Interviewer: The target is a phage head-tail adaptor from Pseudoalteromonas: MYRLRASQKRHRAKLFNEEKVQGKRGDSKKLVLLSTVKGLFIKKRGDKDSTDSLEVSTAQATFSCDYRANFESVVCIEVGGIRYNVSDVTNVDLANVKLMFDLERNL

The starting design is an antibody Fv: VH: EVQLVESGGGLIQPGGSLRLSCSASEFPFEYHEMTWVRQAPGKGLEWVSIIYVKGSTYYADSVKGRFSISRDDSRNTLYLQMNSLRAEDTAVYYCARVRIYWRGDHSYYRFAIWGQGTMVTVSS VL: QSALTQPPSASGSPGQSVTISCTGTRSDVGDLSYVSWYQQHPGKAPKLIISEGSKRPSGVPARFSGSKSGNRASLTVSGLQTEDEADYYCSSSGEDGYSQVFGTGTKVTVL

Predicted structure:
Amino acid sequence: MYRLRASQKRHRAKLFNEEKVQGKRGDSKKLVLLSTVKGLFIKKRGDKDSTDSLEVSTAQATFSCDYRANFESVVCIEVGGIRYNVSDVTNVDLANVKLMFDLERNL
Amino acid sequence: EVQLVESGGGLIQPGGSLRLSCSASEFPFEYHEMTWVRQAPGKGLEWVSIIYVKGSTYYADSVKGRFSISRDDSRNTLYLQMNSLRAEDTAVYYCARVRIYWRGDHSYYRFAIWGQGTMVTVSS
Amino acid sequence: QSALTQPPSASGSPGQSVTISCTGTRSDVGDLSYVSWYQQHPGKAPKLIISEGSKRPSGVPARFSGSKSGNRASLTVSGLQTEDEADYYCSSSGEDGYSQVFGTGTKVTVL
Repeated sequence: MYRLRASQKRHRAKLFNEEKVQGKRGDSKKLVLLSTVKGLFIKKRGDKDSTDSLEVSTAQATFSCDYRANFESVVCIEVGGIRYNVSDVTNVDLANVKLMFDLERNL
Repeated sequence: EVQLVESGGGLIQPGGSLRLSCSASEFPFEYHEMTWVRQAPGKGLEWVSIIYVKGSTYYADSVKGRFSISRDDSRNTLYLQMNSLRAEDTAVYYCARVRIYWRGDHSYYRFAIWGQGTMVTVSS
Repeated sequence: QSALTQPPSASGSPGQSVTISCTGTRSDVGDLSYVSWYQQHPGKAPKLIISEGSKRPSGVPARFSGSKSGNRASLTVSGLQTEDEADYYCSSSGEDGYSQVFGTGTKVTVL
């Protein structure tokens, strides 16, 4: 089991989940800040536009942080002012120690 | 392993009521949206209902007013209360864990974790 | 009547490719760029094989691919194998953002 070392947790990230907002004309959805944490952000080299037939390989970054159960609801992450969609959330080894988020830019 | 197990299906007469349960394990249930999807024999999948983490509920028009989705986060259990049952409600009922993702300013659902289903038969 | 229409069946021999279409039958089904695809073997729960239009979840073979052309999403199974014989459903959100719509389903037969 590999924990993140404190020196690896150098990137500050805003974690967002989706919430329902009641309004006068009915419900709407919005992204709401859940927490700001430090973790490890790794950007994959060579961001690409792809054709619709070839998009299957486009996870553009990962963000890892210490496990928190409520972070499993996270749908978007902002790092360095850039918002990423969360395409997958992994509780590493199901050990409740480390979460890993697979990220794609929402353009 | 992450698991969902449905129970409570059975044979019921038209007009009757039945409560389905979906027991969740190996994940923090209280932080996940949950859904029911049904499949009549020999037919396709039909979405039934969703419950959000904060308790908001939504229903397909075919069940609205008759079915009620609920959750008990302390017991890691999702429920579907089905009232005024009709023959057309005969189906296998699946629970599934919802994963929400955003593209642009719109959100989409996907269902990666499903239970095995429980059969509800509405017949005289 | 689903707002997402699929051919009722498709077939191929082992090693061939099969493509299944998913077409919106009403303008209210939303953007088909981000449909999900589910595989269902007889007597089993559905299994997610494509999400977000084209992303394969971990453990799904690379022979499954998703694509979009116009107002149509497609699932392609290349290198068809006998275990690929199953029903396949596309799915997308309804216009209200809460409803889910499943396609009419396609039975794939491996000859």

How does it sit?

Designer: All structures and outcomes here come from computation, with nothing measured in a laboratory. Each chain is numbered sequentially; binder residues carry VH or VL, and the others belong to the target. CDR-H3 lies across the target's strands, with VH Trp102 among Glu18, Lys29, Lys30, Leu31, Val75 and Cys76. CDR-H1 meets the helical residues Ala69, Asn70 and Glu72, while CDR-H2 and CDR-L3 flank Lys20.

Interviewer: VL Ser93, in CDR-L3, has no stable contact with the target. What does VL S93D do?

Designer: Predicted binding is improved, and this becomes the parent sequence, on which further changes are made. The aspartate makes no lasting contact either, so the effect is probably indirect. VH Tyr101 now engages Asn85 and Glu104, while VL Tyr98 leaves Lys20.

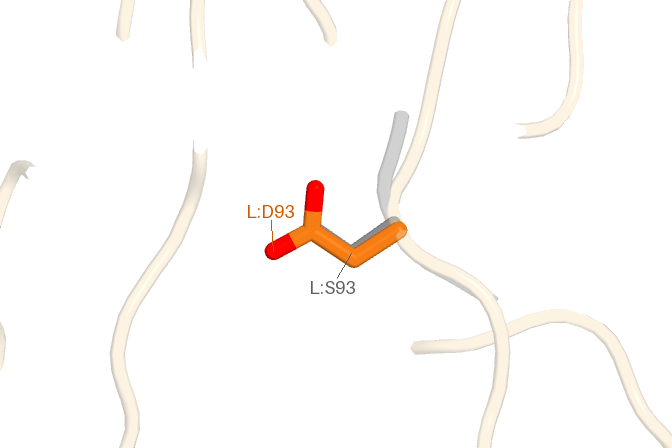
VL S93D, with the old side chain gray and the new one orange; target residues, blue in these close-ups, are too distant to appear. Only one of the repeated predictions is pictured each time, with dashes for its possible hydrogen bonds; the text goes by what most predictions agree on, which may be fewer bonds.

Interviewer: Next is VH Y31D + VH Y58F + VL Y98L. The first tyrosine rests against Ala69 and Asn70, the second hydrogen-bonds to Lys20 and Asp27, and the third has no settled partner.

Designer: The variant ranks far worse and cannot be placed reliably on the target. Losing a ring at the helix or a hydroxyl near Lys20 could matter, but the changes cannot be separated here.

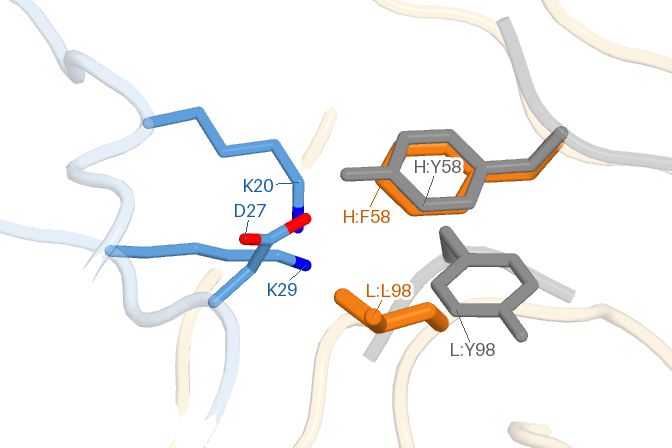
VH Y58F and VL Y98L laid onto the parent's pose, near Lys20, Asp27 and Lys29.

Interviewer: What about VH I100V, where the CDR-H3 isoleucine touches Glu18 and Val75?

Designer: Predicted binding is essentially unchanged, so the parent stays. Valine reaches both residues, suggesting that the extra carbon adds little.

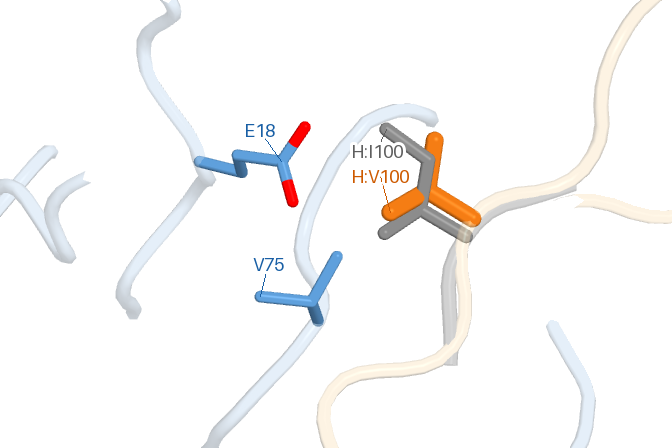
VH I100V beside Glu18 and Val75.

Interviewer: And VH P28N + VH E30Q + VH Y101I? The proline contacts Ala69 and Glu72, and the glutamate has no regular partner. The tyrosine covers Asn85, Ser87 and Glu104, hydrogen-bonding to the last.

Designer: It ranks about the same and is not kept. In a shifted pose, VH Asn28 hydrogen-bonds to Asp88 and the Val89 backbone, VH Gln30 stays free, and VH Ile101 only grazes Asn85. VH Tyr31 moves to Glu72 and Val89. The gains may offset the losses.

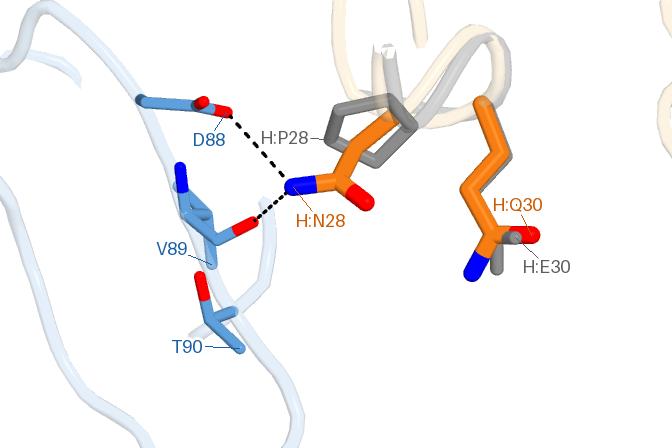
VH P28N and VH E30Q near Asp88, Val89 and Thr90, with the old binder laid onto the new pose.

Interviewer: Suppose that isoleucine by Val75 and that tyrosine over Asn85 change together, as VH I100V + VH Y101N.

Designer: Predicted affinity stays level, and so the parent remains. Valine holds the same contacts, and asparagine hydrogen-bonds to the Val86 backbone. The ring at VH 101 appears dispensable.

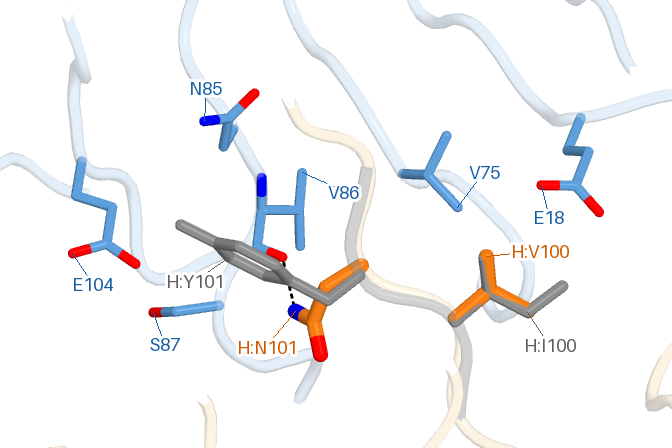
VH I100V and VH Y101N with Glu18, Val75, Asn85, Val86, Ser87 and Glu104.

Interviewer: How does VH Y31S fare, replacing the tyrosine against Ala69 and Asn70?

Designer: Predicted binding is greatly reduced, with no dependable pose. This single change shows that the position matters. Serine retains a hydroxyl, so the missing element is probably the ring's reach and broad surface against the helix.

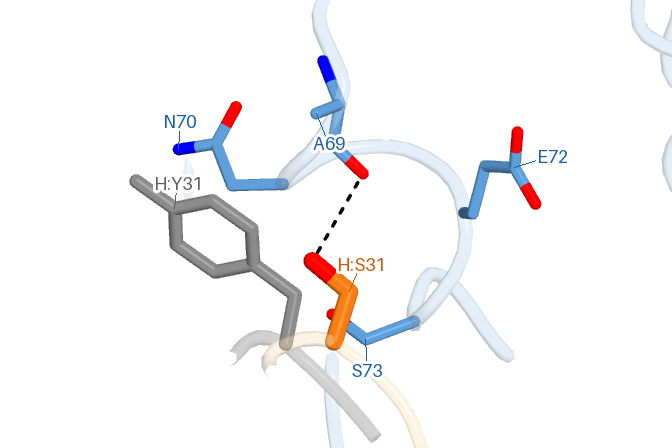
VH Y31S beside Ala69, Asn70, Glu72 and Ser73.

Interviewer: Take VH Y31S + VH R103M, which replaces that helix-facing tyrosine and an arginine hydrogen-bonded to Asn106.

Designer: This ranks far worse, and its placement is uncertain. The serine does as much alone, so we learn little about methionine.

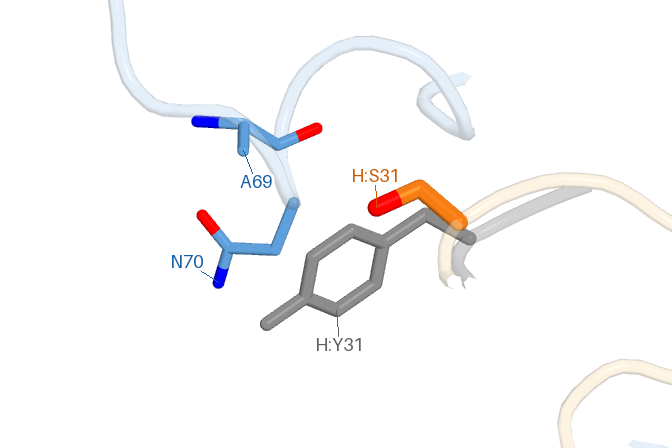
VH Y31S laid onto the parent's pose, by Ala69 and Asn70.

Interviewer: Then comes VH P28L + VH Y31P + VH Y101D. The first two positions touch the helix, and the third touches Asn85, Ser87 and Glu104.

Designer: Predicted affinity is much lower, and no convincing complex emerges. Losing VH Tyr31 may suffice, although an aspartate near Glu104 could add repulsion.

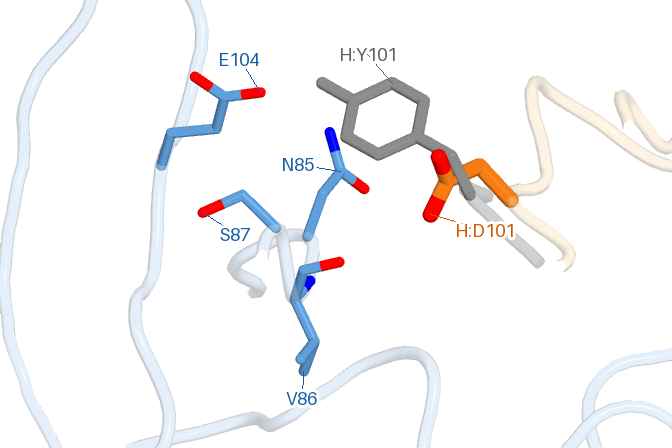
VH Y101D laid onto the parent's pose, near Asn85, Val86, Ser87 and Glu104.

Interviewer: VH Tyr109, in CDR-H3, hydrogen-bonds to Glu18 and Lys29. What happens with VH Y109G?

Designer: Predicted binding is sharply reduced, and the pose becomes unreliable. A tyrosine hydroxyl can both donate and accept hydrogen bonds, which suits an acid beside a lysine. Glycine removes that link and may also loosen the loop.

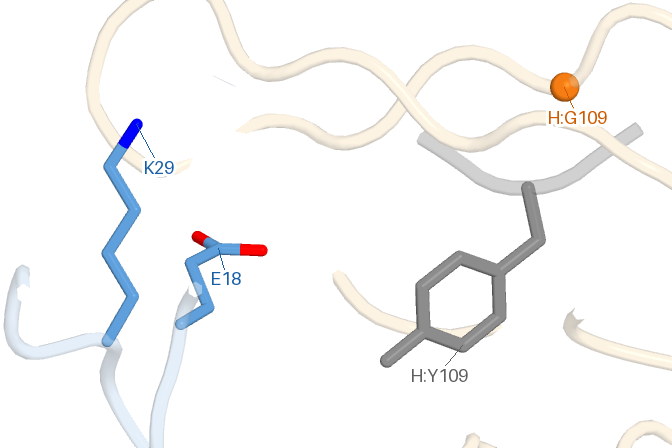
VH Y109G with Glu18 and Lys29.

Interviewer: Neither residue replaced in VH F29V + VL Y98D contacts the target consistently. How does that go?

Designer: It ranks better and becomes the parent sequence. VL Asp98 forms a salt bridge with Lys20, while VH Val29 stays out of contact. The pose shifts, bringing VH Glu26 against Leu94, VH Tyr31 against Glu72 and VH Arg99 against Ser87. Charge pairing is a plausible reason, though the valine may contribute.

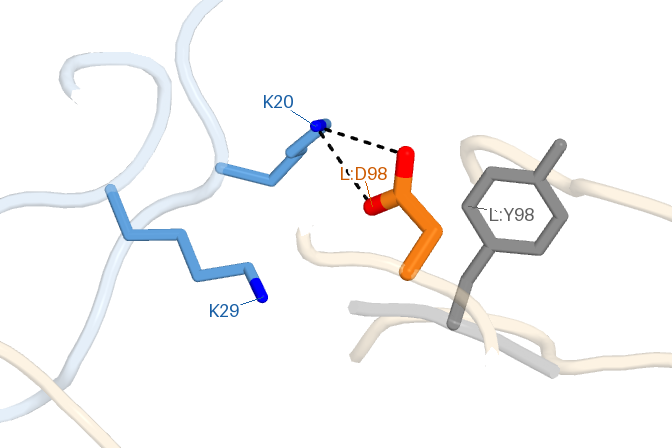
VL Y98D near Lys20 and Lys29.

Interviewer: What of VH P28T + VH I100V? The proline now touches just Glu72, and the isoleucine still meets Glu18 and Val75.

Designer: Predicted binding is about unchanged, and the parent stands. Threonine hydrogen-bonds to Glu72 and valine preserves its contacts, but VH Arg99 loses a salt bridge with Asp88, perhaps cancelling any gain.

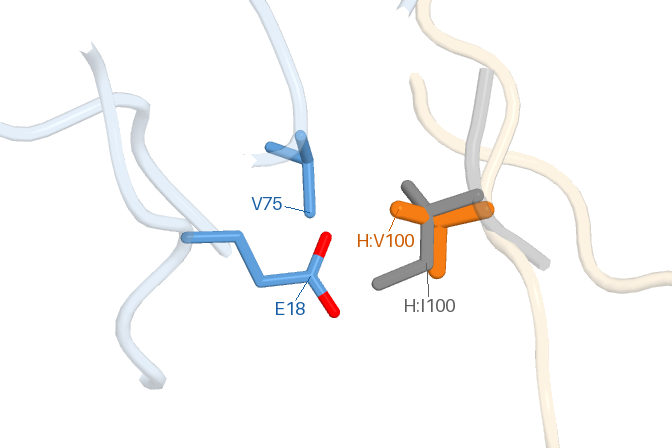
VH I100V against Glu18 and Val75.

Interviewer: Consider VH W102Y + VL D98Y. The tryptophan spans Glu18, Lys29, Lys30, Leu31 and Cys76, and the aspartate pairs with Lys20.

Designer: It ranks far worse. VH Tyr102 keeps the hydrogen bonds to Glu18 and Asn85 but loses Lys29, Lys30 and Cys76. VL Tyr98 only brushes Lys20, and VH Arg99 releases Ser87 and Asp88. Both the smaller ring and the lost charge could be responsible.

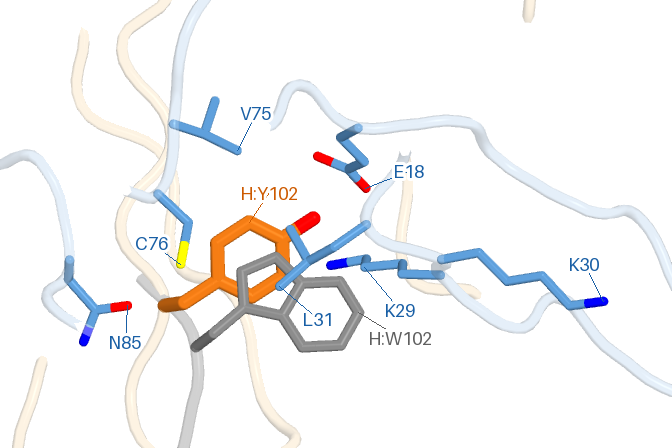
VH W102Y among Glu18, Lys29, Lys30, Leu31, Val75, Cys76 and Asn85.

Interviewer: And VH V29F + VH K54S + VL D98Y? The valine has no steady partner, the CDR-H2 lysine pairs with Glu19, and the aspartate with Lys20.

Designer: Predicted affinity is much lower. The pose moves, and neither VH Phe29 nor VH Ser54 holds a contact. VL Tyr98 lies against Lys20, Asp27 and Lys29, but that apparently cannot replace the lost charge pairs. How much each change costs is unresolved.

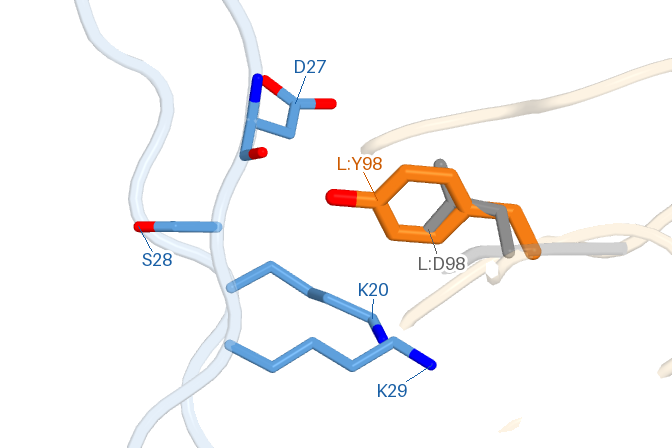
VL D98Y near Lys20, Asp27, Ser28 and Lys29.

Interviewer: VH E33Q + VH S56D + VL G30R alters CDR-H1, CDR-H2 and CDR-L1 at positions without stable target contacts. What follows?

Designer: Predicted binding is improved, making this the parent sequence. VH Gln33 hydrogen-bonds to Glu18, and VH Tyr52 gains a hydrogen bond to Lys29. The other new residues find no lasting partner. Swapping an acid for an amide near Glu18 may turn repulsion into attraction, though that change is not tested alone.

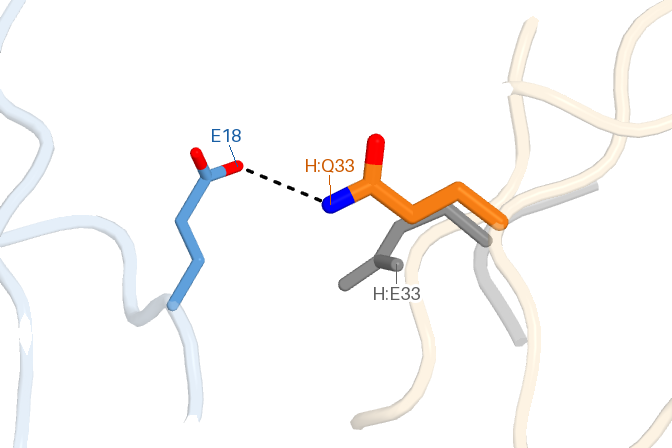
VH E33Q beside Glu18.

Interviewer: How about VH P28L + VH R99D + VH W102F? The proline touches Glu72, the arginine holds Ser87, and the tryptophan hydrogen-bonds to Glu18 within its broad patch.

Designer: The variant ranks far worse. In an altered pose, VH Leu28 scarcely reaches Leu94, VH Asp99 has no partner, and VH Tyr31 leaves Ala69 and Asn70. VH Phe102 meets Leu31, Val75, Cys76 and Asn85, but has no donor for Glu18. That loss, or an acid introduced near Asp88, may contribute.

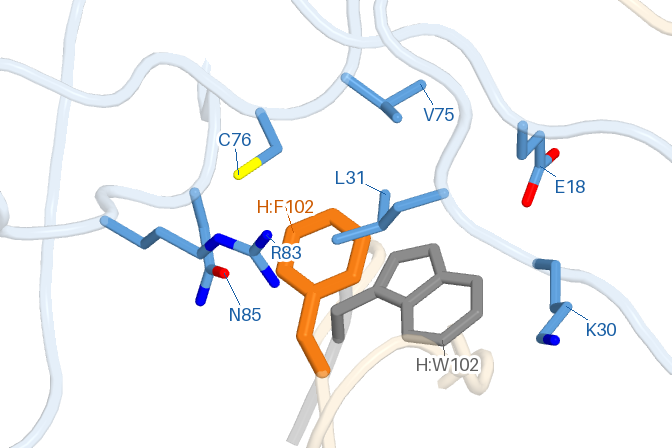
VH W102F with Glu18, Lys30, Leu31, Val75, Cys76, Arg83 and Asn85.

Interviewer: In VH S107K + VL R30S, the CDR-H3 serine hydrogen-bonds to Glu18, and the arginine has no fixed contact. What is the result?

Designer: Predicted binding is greatly reduced. VH Lys107 does form a salt bridge with Glu18, and VL Ser30 hydrogen-bonds to Arg25. However, the pose shifts, separating VH Gln33 from Glu18 and VH Tyr52 from Lys29. The long lysine may disturb that network, though the VL change could share the blame.

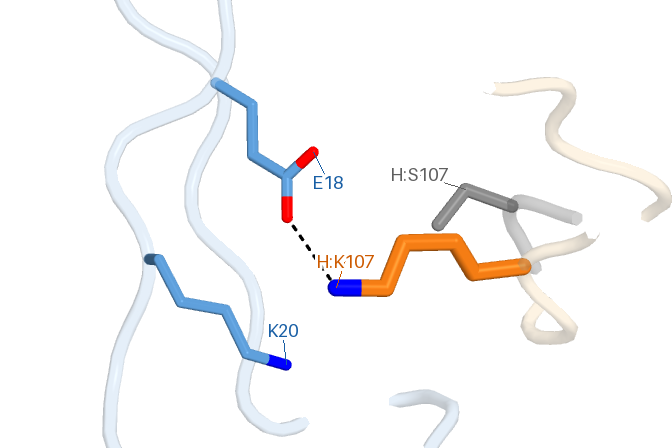
VH S107K near Glu18 and Lys20, with the old binder laid onto the new pose.

Interviewer: Which design is best overall?

Designer: The one carrying VH F29V + VH E33Q + VH S56D + VL G30R + VL S93D + VL Y98D. It ranks far better than the start, with a confidently predicted interface: VH: EVQLVESGGGLIQPGGSLRLSCSASEFPVEYHQMTWVRQAPGKGLEWVSIIYVKGDTYYADSVKGRFSISRDDSRNTLYLQMNSLRAEDTAVYYCARVRIYWRGDHSYYRFAIWGQGTMVTVSS VL: QSALTQPPSASGSPGQSVTISCTGTRSDVRDLSYVSWYQQHPGKAPKLIISEGSKRPSGVPARFSGSKSGNRASLTVSGLQTEDEADYYCSSDGEDGDSQVFGTGTKVTVL

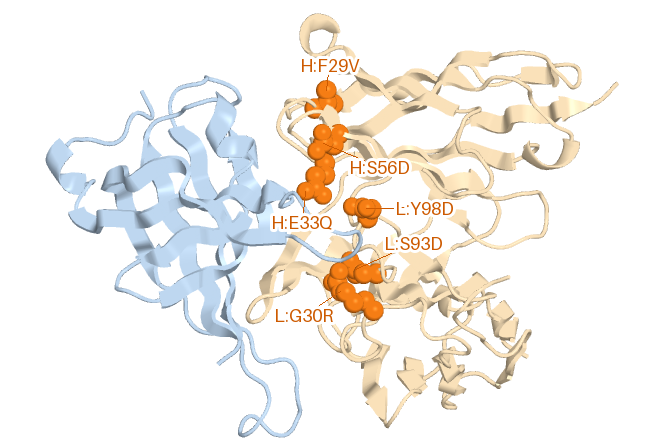
The final complex, with the target pale blue, the binder pale orange and the side chains that differ from the start as orange spheres.

Interviewer: What does this target want from a binder?

Designer: The predictions favor tyrosine at VH 31 against the helix and at VH 109 between Glu18 and Lys29, the positions best supported by single changes. They also favor tryptophan at VH 102, covering the patch around Leu31 while hydrogen-bonding to Glu18, although its replacements always come with other changes.

With the same caveat, they favor neutral hydrogen-bonding residues around Glu18, namely VH Gln33 and VH Ser107, and opposite charges nearby: VL Asp98 for Lys20 and VH Lys54 for Glu19. Aspartate at VL 93 helps without a direct contact. VH 100 accepts either isoleucine or valine, and VH 28 and VH 101 allow some variety.

They argue against shrinking the key aromatic side chains, removing those charge pairs, or adding a salt bridge at the expense of the hydrogen bonds around Glu18 and Lys29.